The starting design is a 65-residue minibinder whose four strands lie against a putative glycolipid-binding domain-containing protein from Frankia, shown here as what may be a single domain of it.

Target: MGSNGSGPARSVCAGTGRRDGFVPGPTSREATVRGRSATGSRSVTLEADRGGRWLVNGAVAADLEGFRDVDLESSAVTNALPVRRLDLAVGQRADAPAAYVRAVDLTVHRLEQTYTRAADDGSCQRYDYTDPTFAFACQLTYDDSALVVNYPGIATRAL

Starting design: MIRREKLIYYGSGIRREVEIYFDDDGKLIIKIFLFKDDSSSESSKKKPIPLPSSSWLPLELELKF

The two are predicted to dock like this:
Amino acid sequence: MGSNGSGPARSVCAGTGRRDGFVPGPTSREATVRGRSATGSRSVTLEADRGGRWLVNGAVAADLEGFRDVDLESSAVTNALPVRRLDLAVGQRADAPAAYVRAVDLTVHRLEQTYTRAADDGSCQRYDYTDPTFAFACQLTYDDSALVVNYPGIATRAL
Amino acid sequence: MIRREKLIYYGSGIRREVEIYFDDDGKLIIKIFLFKDDSSSESSKKKPIPLPSSSWLPLELELKF
């Protein structure tokens, strides 16, 4: 049981117990990504209004209309946003297209993705995740606050 | 008052430091910092980040809700 693991006072998935902060529905949201490159600094700002209209650096991005979430490439933690918003029951599936920010150049793209809630593993919540663009699929693991713990092949939480 | 959560993730040659807190107006803030991590790992098919040189990192995302 706990003897073959590290054996902390509680599992990495337990004891966060909060469902705060991420209000489903139309609210204005802002995301700013900043980075350095060999040529200096760069940034992109995304804003989404209650009607699902998006601005990217102040310009209308009509191809993102109706999307509810931002996803930063390689961050892993932004995969918590659709899960916390959708609050799926075990066995339920939903599409959660996102405004996807590429890390290499901060360009913004459509990301099609689907989440299916699988049975819990103790305190860990699990979601079958698919990205149809790359035919990629994996099972994501979340703590009881729906923050990512393991994204197989991409990132594992240390703390 | 406000509890500041800190999370750290490793994998795919990137260390991710995450801060989650409420600002003075009560809005939820998520800050994500991506740093190059020389402990190396294999990239997956899920949209790997190119890591050309350290000159383009760190990368910071700030989300406000």

All structures and binding effects described here are computed estimates that only experiments could confirm.

The binder pairs with the target's strands in two places. Its first strand makes backbone hydrogen bonds from Ile8 and Tyr10 to the target's Ala158 and Thr156, while its fourth bonds from Glu60, Glu62 and Lys64 to the target's Arg34, Thr32 and Glu30. Between them, the binder's Tyr9, Val18 and Ile32 gather around the target's Val77, and the binder's Arg16 reaches the backbone of the target's Ser74 and Ile154. Each candidate below adds a binder mutation to the parent, meaning the best design up to that point.

K46Q is worth a look because it leaves predicted binding where it was. Lys46, in a long binder loop, rests against the target's Phe136, whereas the neutral glutamine finds no lasting partner. Neither that contact nor the charge appears to matter much, and the parent is unchanged.

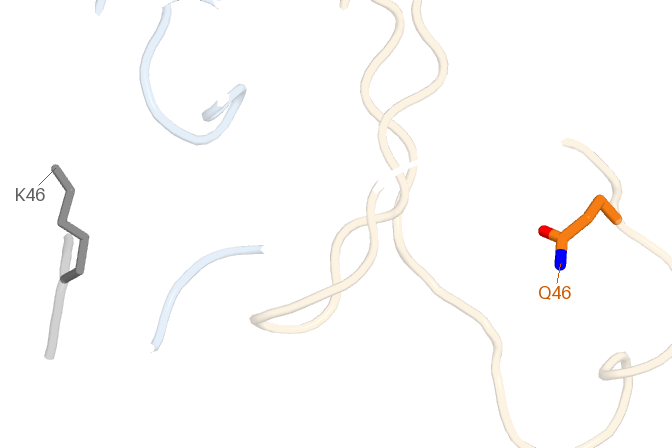
K46Q, with no target residue near enough to draw; close-ups show the old side chain in gray, the new one in orange and target residues in blue. These views use one predicted model apiece and draw its polar contacts as dashes; the text follows the consensus of the predictions, so the two can differ.

Given L57Y, predicted binding stays level. Leu57, on the binder's fourth strand, only grazes the target's Arg36, while the larger tyrosine lies against both Arg36 and Ser37. The backbone bond from binder Ser55 to target Ser37 disappears, which may offset the added surface. The tyrosine is not kept.

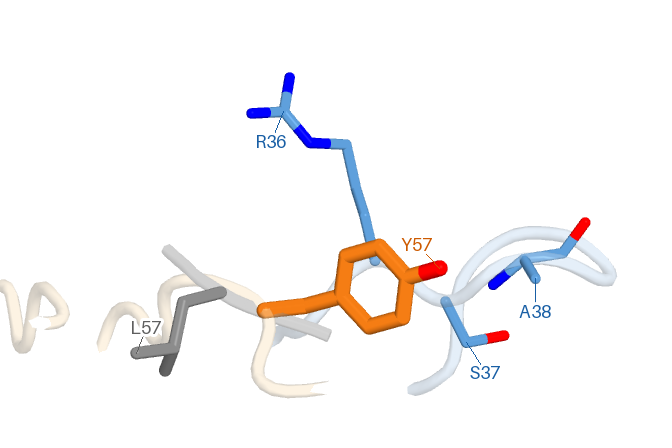
L57Y beside the target's Arg36, Ser37 and Ala38.

In a word, the prediction for K47R is better. The binder's loop residue Lys47 forms a salt bridge with the target's Asp131 and touches Phe134, yet the arginine holds no steady contact. Elsewhere, binder Arg16 gains a hydrogen bond to the backbone of target Ser75, but other contacts are lost, so the interface offers no clear explanation. K47R joins the parent.

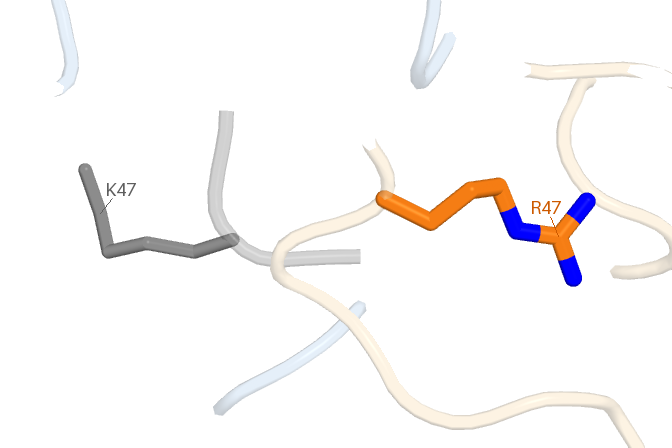
K47R, with no target residue within drawing distance.

With D38P in place, modelled binding is about the same as the parent's. Neither aspartate nor proline at this binder loop position engages the target consistently, so removing a charge and stiffening the backbone seem to count for little. A salt bridge from binder Glu5 to target Arg19 is lost without evident cost. Asp38 stays.

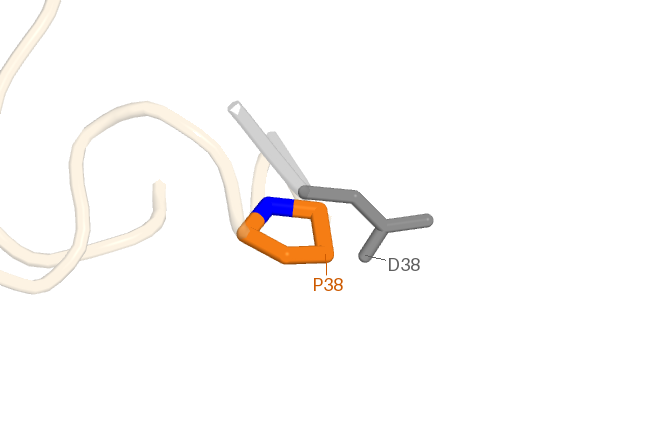
D38P, with no target residue close enough to show.

The E62L candidate looks like a worse binder than the parent in the prediction. Both residues make the fourth strand's backbone bond to the target's Thr32, so the pairing survives. Glutamate may suit the neighborhood of the target's positively charged Arg34 better than leucine does, although no salt bridge is seen there. Glu62 is retained.

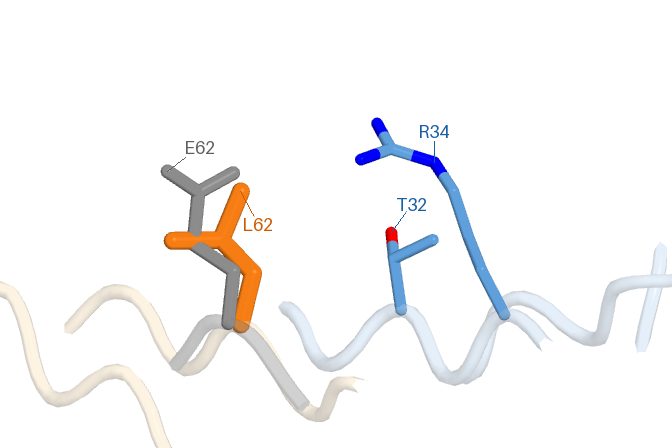
E62L with the target's Thr32 and Arg34.

The computed effect of K64N on binding is unfavorable. Further along the same binder strand, asparagine preserves the backbone bond to the target's Glu30. However, it removes a positive charge beside that acidic residue and is generally less comfortable in a strand than lysine. Either could account for the decline, and Lys64 remains.

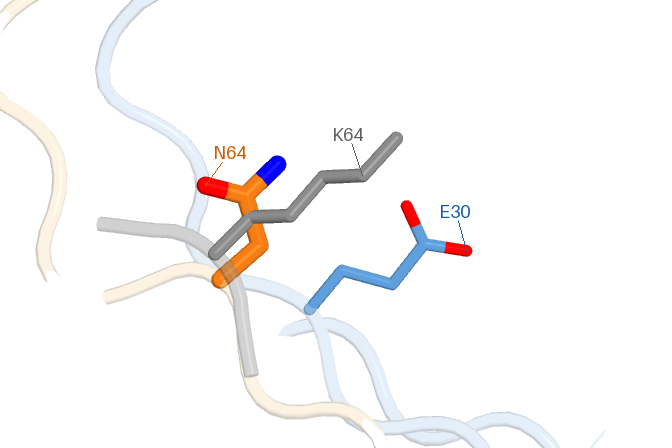
K64N next to the target's Glu30.

R16Q merits attention because it impairs predicted binding. In the parent, Arg16 on the binder's second strand bonds to the backbone of the target's Ser74 and Ser75 and lies against Ala155. Glutamine bonds to Ser74 and Ala76 instead and gives up the packing. The pose shifts, and binder Tyr9 leaves target Val77. Arginine's reach and broad hydrogen-bonding head probably help seat the binder, and it stays.

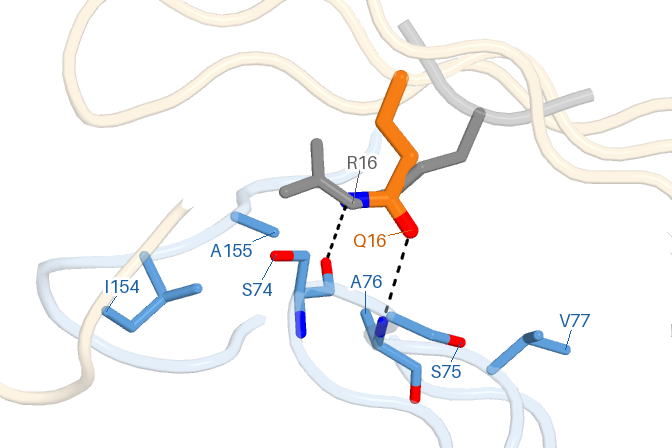
R16Q among the target's Ser74, Ser75, Ala76, Val77, Ile154 and Ala155.

Predicted binding drops with Y10E. The backbone bond from the binder's first strand to the target's Thr156 persists, but glutamate does not replace the tyrosine's packing on Ala158. An aromatic ring is plausibly a better cover for that small nonpolar side chain than a carboxylate, which prefers water. The parent keeps Tyr10.

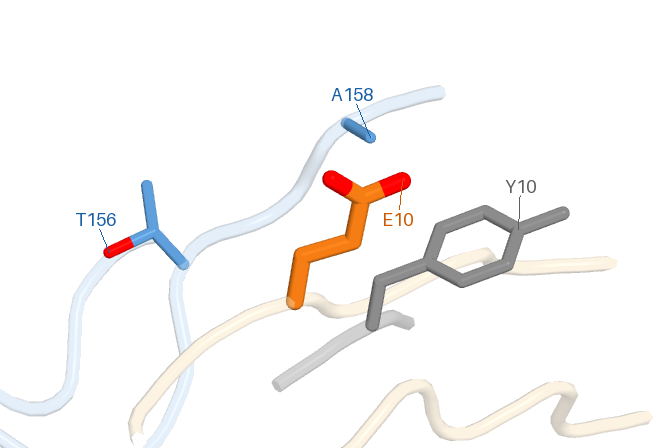
Y10E with the target's Thr156 and Ala158.

F22L is best summed up as neutral for predicted binding. Phe22, on the binder's second strand, sits against the target's Gly21, which the smaller leucine hardly reaches. Close contact with this glycine appears dispensable, but the mutation brings no benefit and is left out.

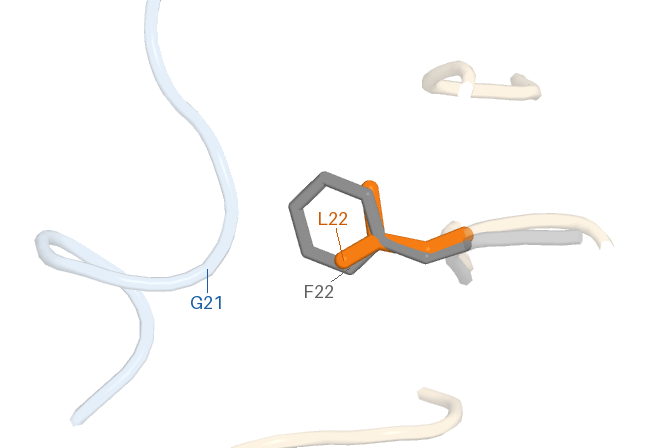
F22L near the target's Gly21.

With I49E, binding is expected to be weaker than the parent's. Ile49, in the binder's long loop, makes a nonpolar contact with the target's Ile154. Glutamate loses it and ends up near the target's Glu73. Trading hydrophobic packing for repulsion between like charges is the likely cause, so Ile49 is kept.

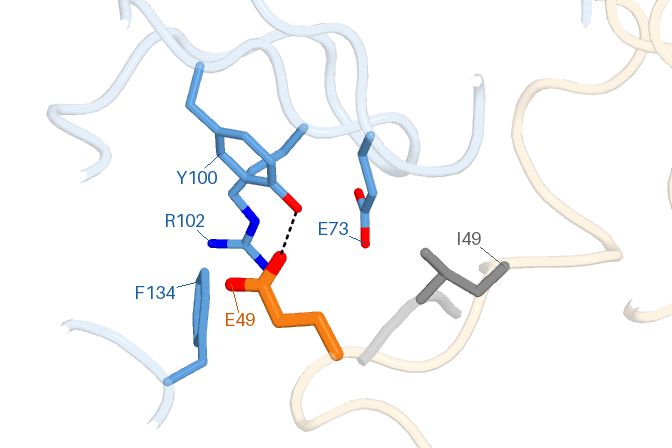
I49E with the target's Glu73, Tyr100, Arg102 and Phe134.

R16K models as a poorer binder than the parent. Lysine keeps the positive charge and the contact with the target's Ala155, but bonds to the backbone of Ile154 in place of Ser74 and Ser75. Taken with the glutamine result, this suggests that neither charge nor polarity alone is enough. Arginine's guanidinium group can bridge several backbone carbonyls, and Arg16 stays in the binder.

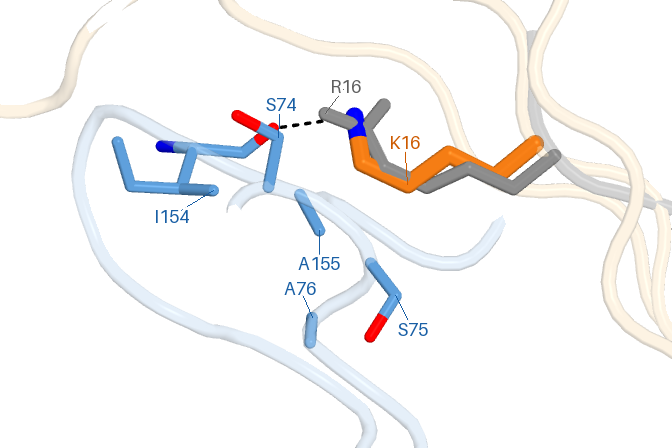
R16K among the target's Ser74, Ser75, Ala76, Ile154 and Ala155.

L28E has no appreciable effect on computed binding. On the binder's third strand, Leu28 packs against the target's Phe22, while glutamate forms a salt bridge with the target's Arg84. Binder Lys27 also comes close to the like-charged target Arg29. The gain and the costs may simply cancel, and the parent stands.

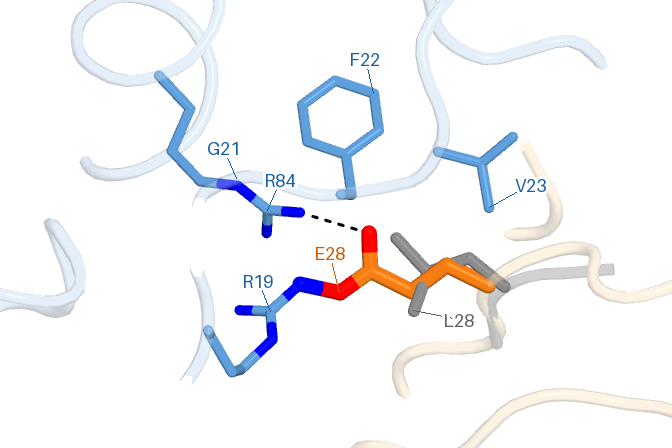
L28E with the target's Arg19, Gly21, Phe22, Val23 and Arg84.

L57R is of interest because it weakens predicted binding. Where leucine just brushes the target's Arg36, arginine makes a backbone bond to it. The neighboring binder residue Trp56 moves off the target's Ala103 and Val104 toward Gly35, Arg36 and Arg42. That rearrangement could be costly, though the contacts do not establish it as the cause. Leu57 remains.

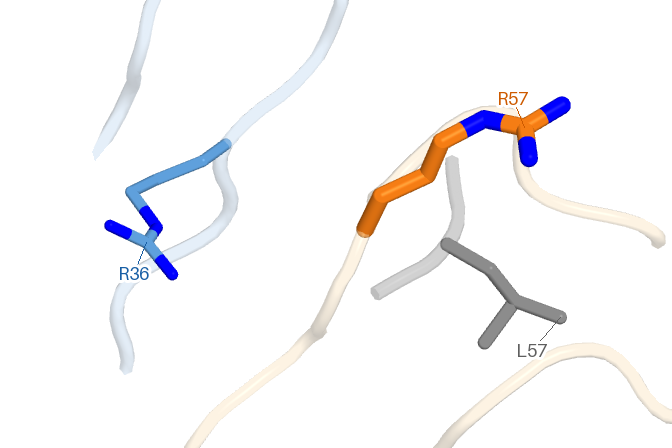
L57R beside the target's Arg36.

Given L57K, modelled binding holds steady. Lysine makes the same backbone bond to the target's Arg36, and binder Trp56 again leaves the target's Ala103 and Val104. Neither that move nor positive charge alone can therefore explain the arginine result, and the difference is unresolved. Lysine is not adopted.

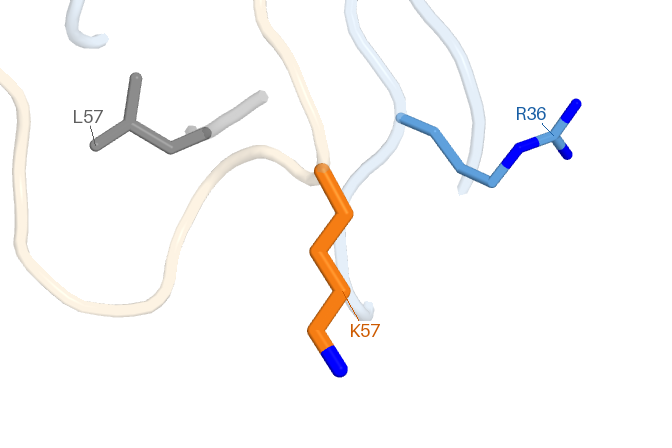
L57K beside the target's Arg36.

In brief, the prediction for L59W is much worse. Leu59, on the binder's fourth strand, nestles against the target's Ala103 and Leu106. Tryptophan keeps Ala103 but loses Leu106 and lies against Arg34 and Gly35, while binder Trp56 loses its hold on target Ala103 and Val104. The indole is probably too bulky for a hydrophobic site that leucine fits, so Leu59 is retained.

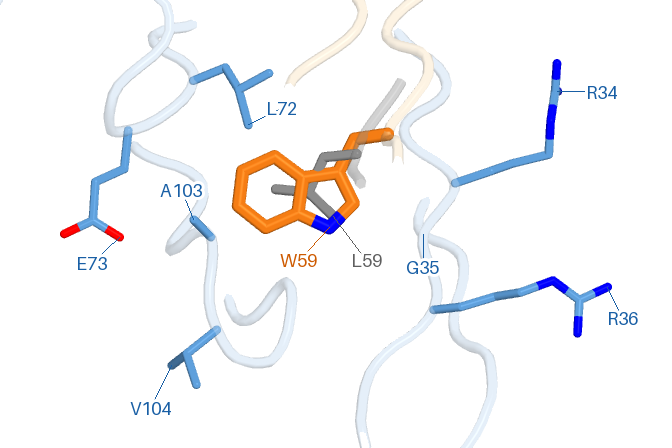
L59W among the target's Arg34, Gly35, Arg36, Leu72, Glu73, Ala103 and Val104.

With I32N in place, predicted binding falls below the parent's. Ile32, on the binder's third strand, packs against the target's Val77, whereas asparagine manages only a glancing contact with Arg36. The pose shifts, and the backbone bond from binder Ile8 to target Ala158 breaks. Binder Arg3 gains a salt bridge to target Asp143, but that apparently cannot make up for the lost central hydrophobic contact. Ile32 stays.

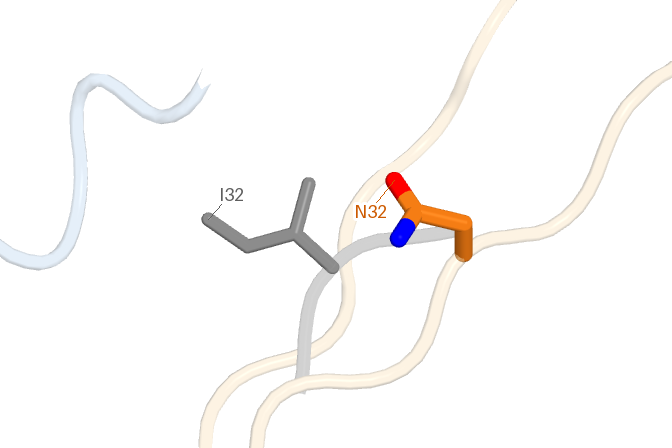
I32N, with no target residue near enough to draw.

The P58T candidate looks like a better binder than the parent in the model. Pro58 only skims the target's Arg34, Gly35 and Arg36, and proline has no backbone NH to donate. Threonine supplies one, favors strand geometry and forms a backbone bond with Arg36, extending the pairing of the binder's fourth strand. Backbone bonds to Arg36 from position 57 bring no gain, so the benefit may depend on placing the bond here or on removing proline. P58T joins K47R in the parent.

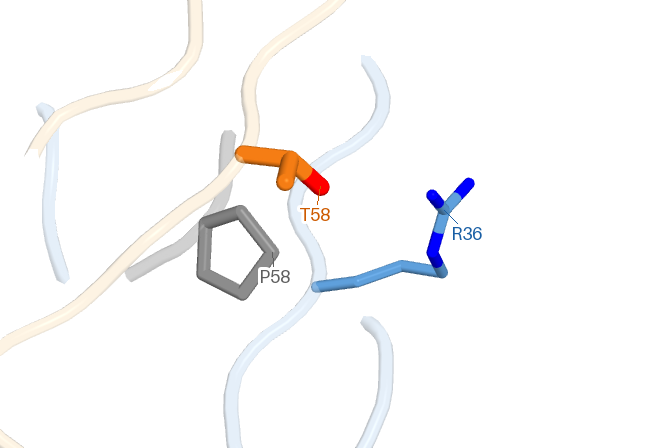
P58T next to the target's Arg36.

The predicted effect of K46P on binding is negligible. In this parent, the binder's Lys46 has no persistent partner, while proline packs against the target's Phe136 and Ile154. Binder Arg16 loses its own packing on Ile154, so the contact may just change hands. As with glutamine, the position seems tolerant, and the parent is unchanged.

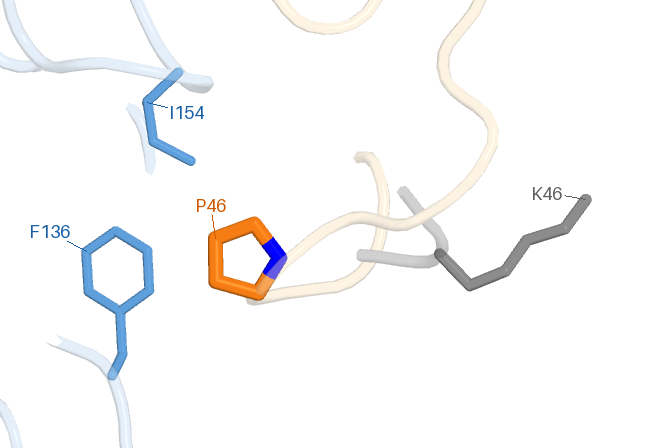
K46P with the target's Phe136 and Ile154.

L28E is worth revisiting on this parent, where it again leaves predicted binding unmoved. The binder's Leu28 now has only a faint contact with the target's Leu81, and glutamate once more pairs with the target's Arg84. Even with little leucine packing to lose, the salt bridge brings no net gain, perhaps because both charges give up favorable contact with water. Leu28 stays.

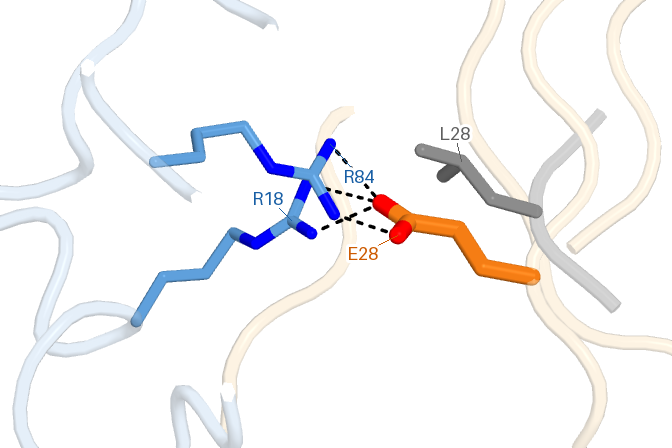
L28E with the target's Arg18 and Arg84.

The best design overall is K47R+P58T, which is predicted to bind better than the start and has a confidently modelled interface. In that model, the binder's Arg47 rests against the target's Gly153 and Ile154.

Final design: MIRREKLIYYGSGIRREVEIYFDDDGKLIIKIFLFKDDSSSESSKKRPIPLPSSSWLTLELELKF

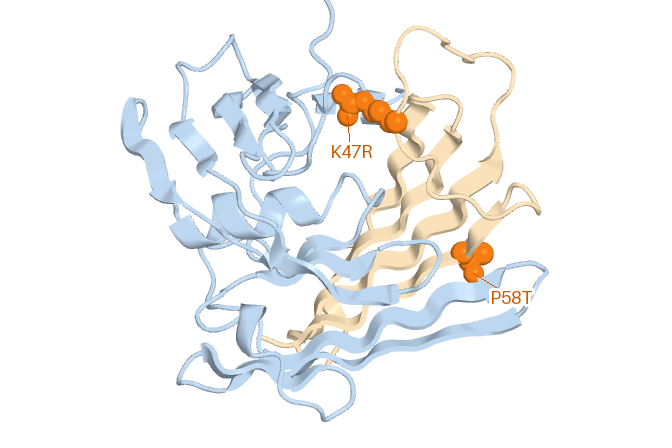
The final complex, with the target in pale blue, the binder in pale orange and the side chains changed by K47R+P58T as orange spheres.

For this target, the predictions favor a binder that pairs backbone to backbone along both Glu30 to Arg36 and Thr156 to Ala158. On the binder, that means a strand-forming residue such as threonine at 58, with Glu62, Lys64 and Tyr10 preserved, since their side chains matter even when the backbone bonds survive. Between the paired strands, the models favor Arg16 against the target's backbone around Ser74, a hydrophobic residue at 32 near target Ser75 and Val77, and a leucine-sized one at 59 beside target Ala103. Binder Tyr9 packs extensively, though no mutation tests it, and arginine is preferred to lysine at 47 for reasons that remain unclear.

The predictions argue against tryptophan at binder position 59, asparagine at 32, arginine at 57 and a negative charge at 49 near the target's Glu73. Binder positions 22, 28, 38 and 46 accept the mutations tried, but the added packing at 46 and the salt bridge from 28 to the target's Arg84 are not expected to improve binding.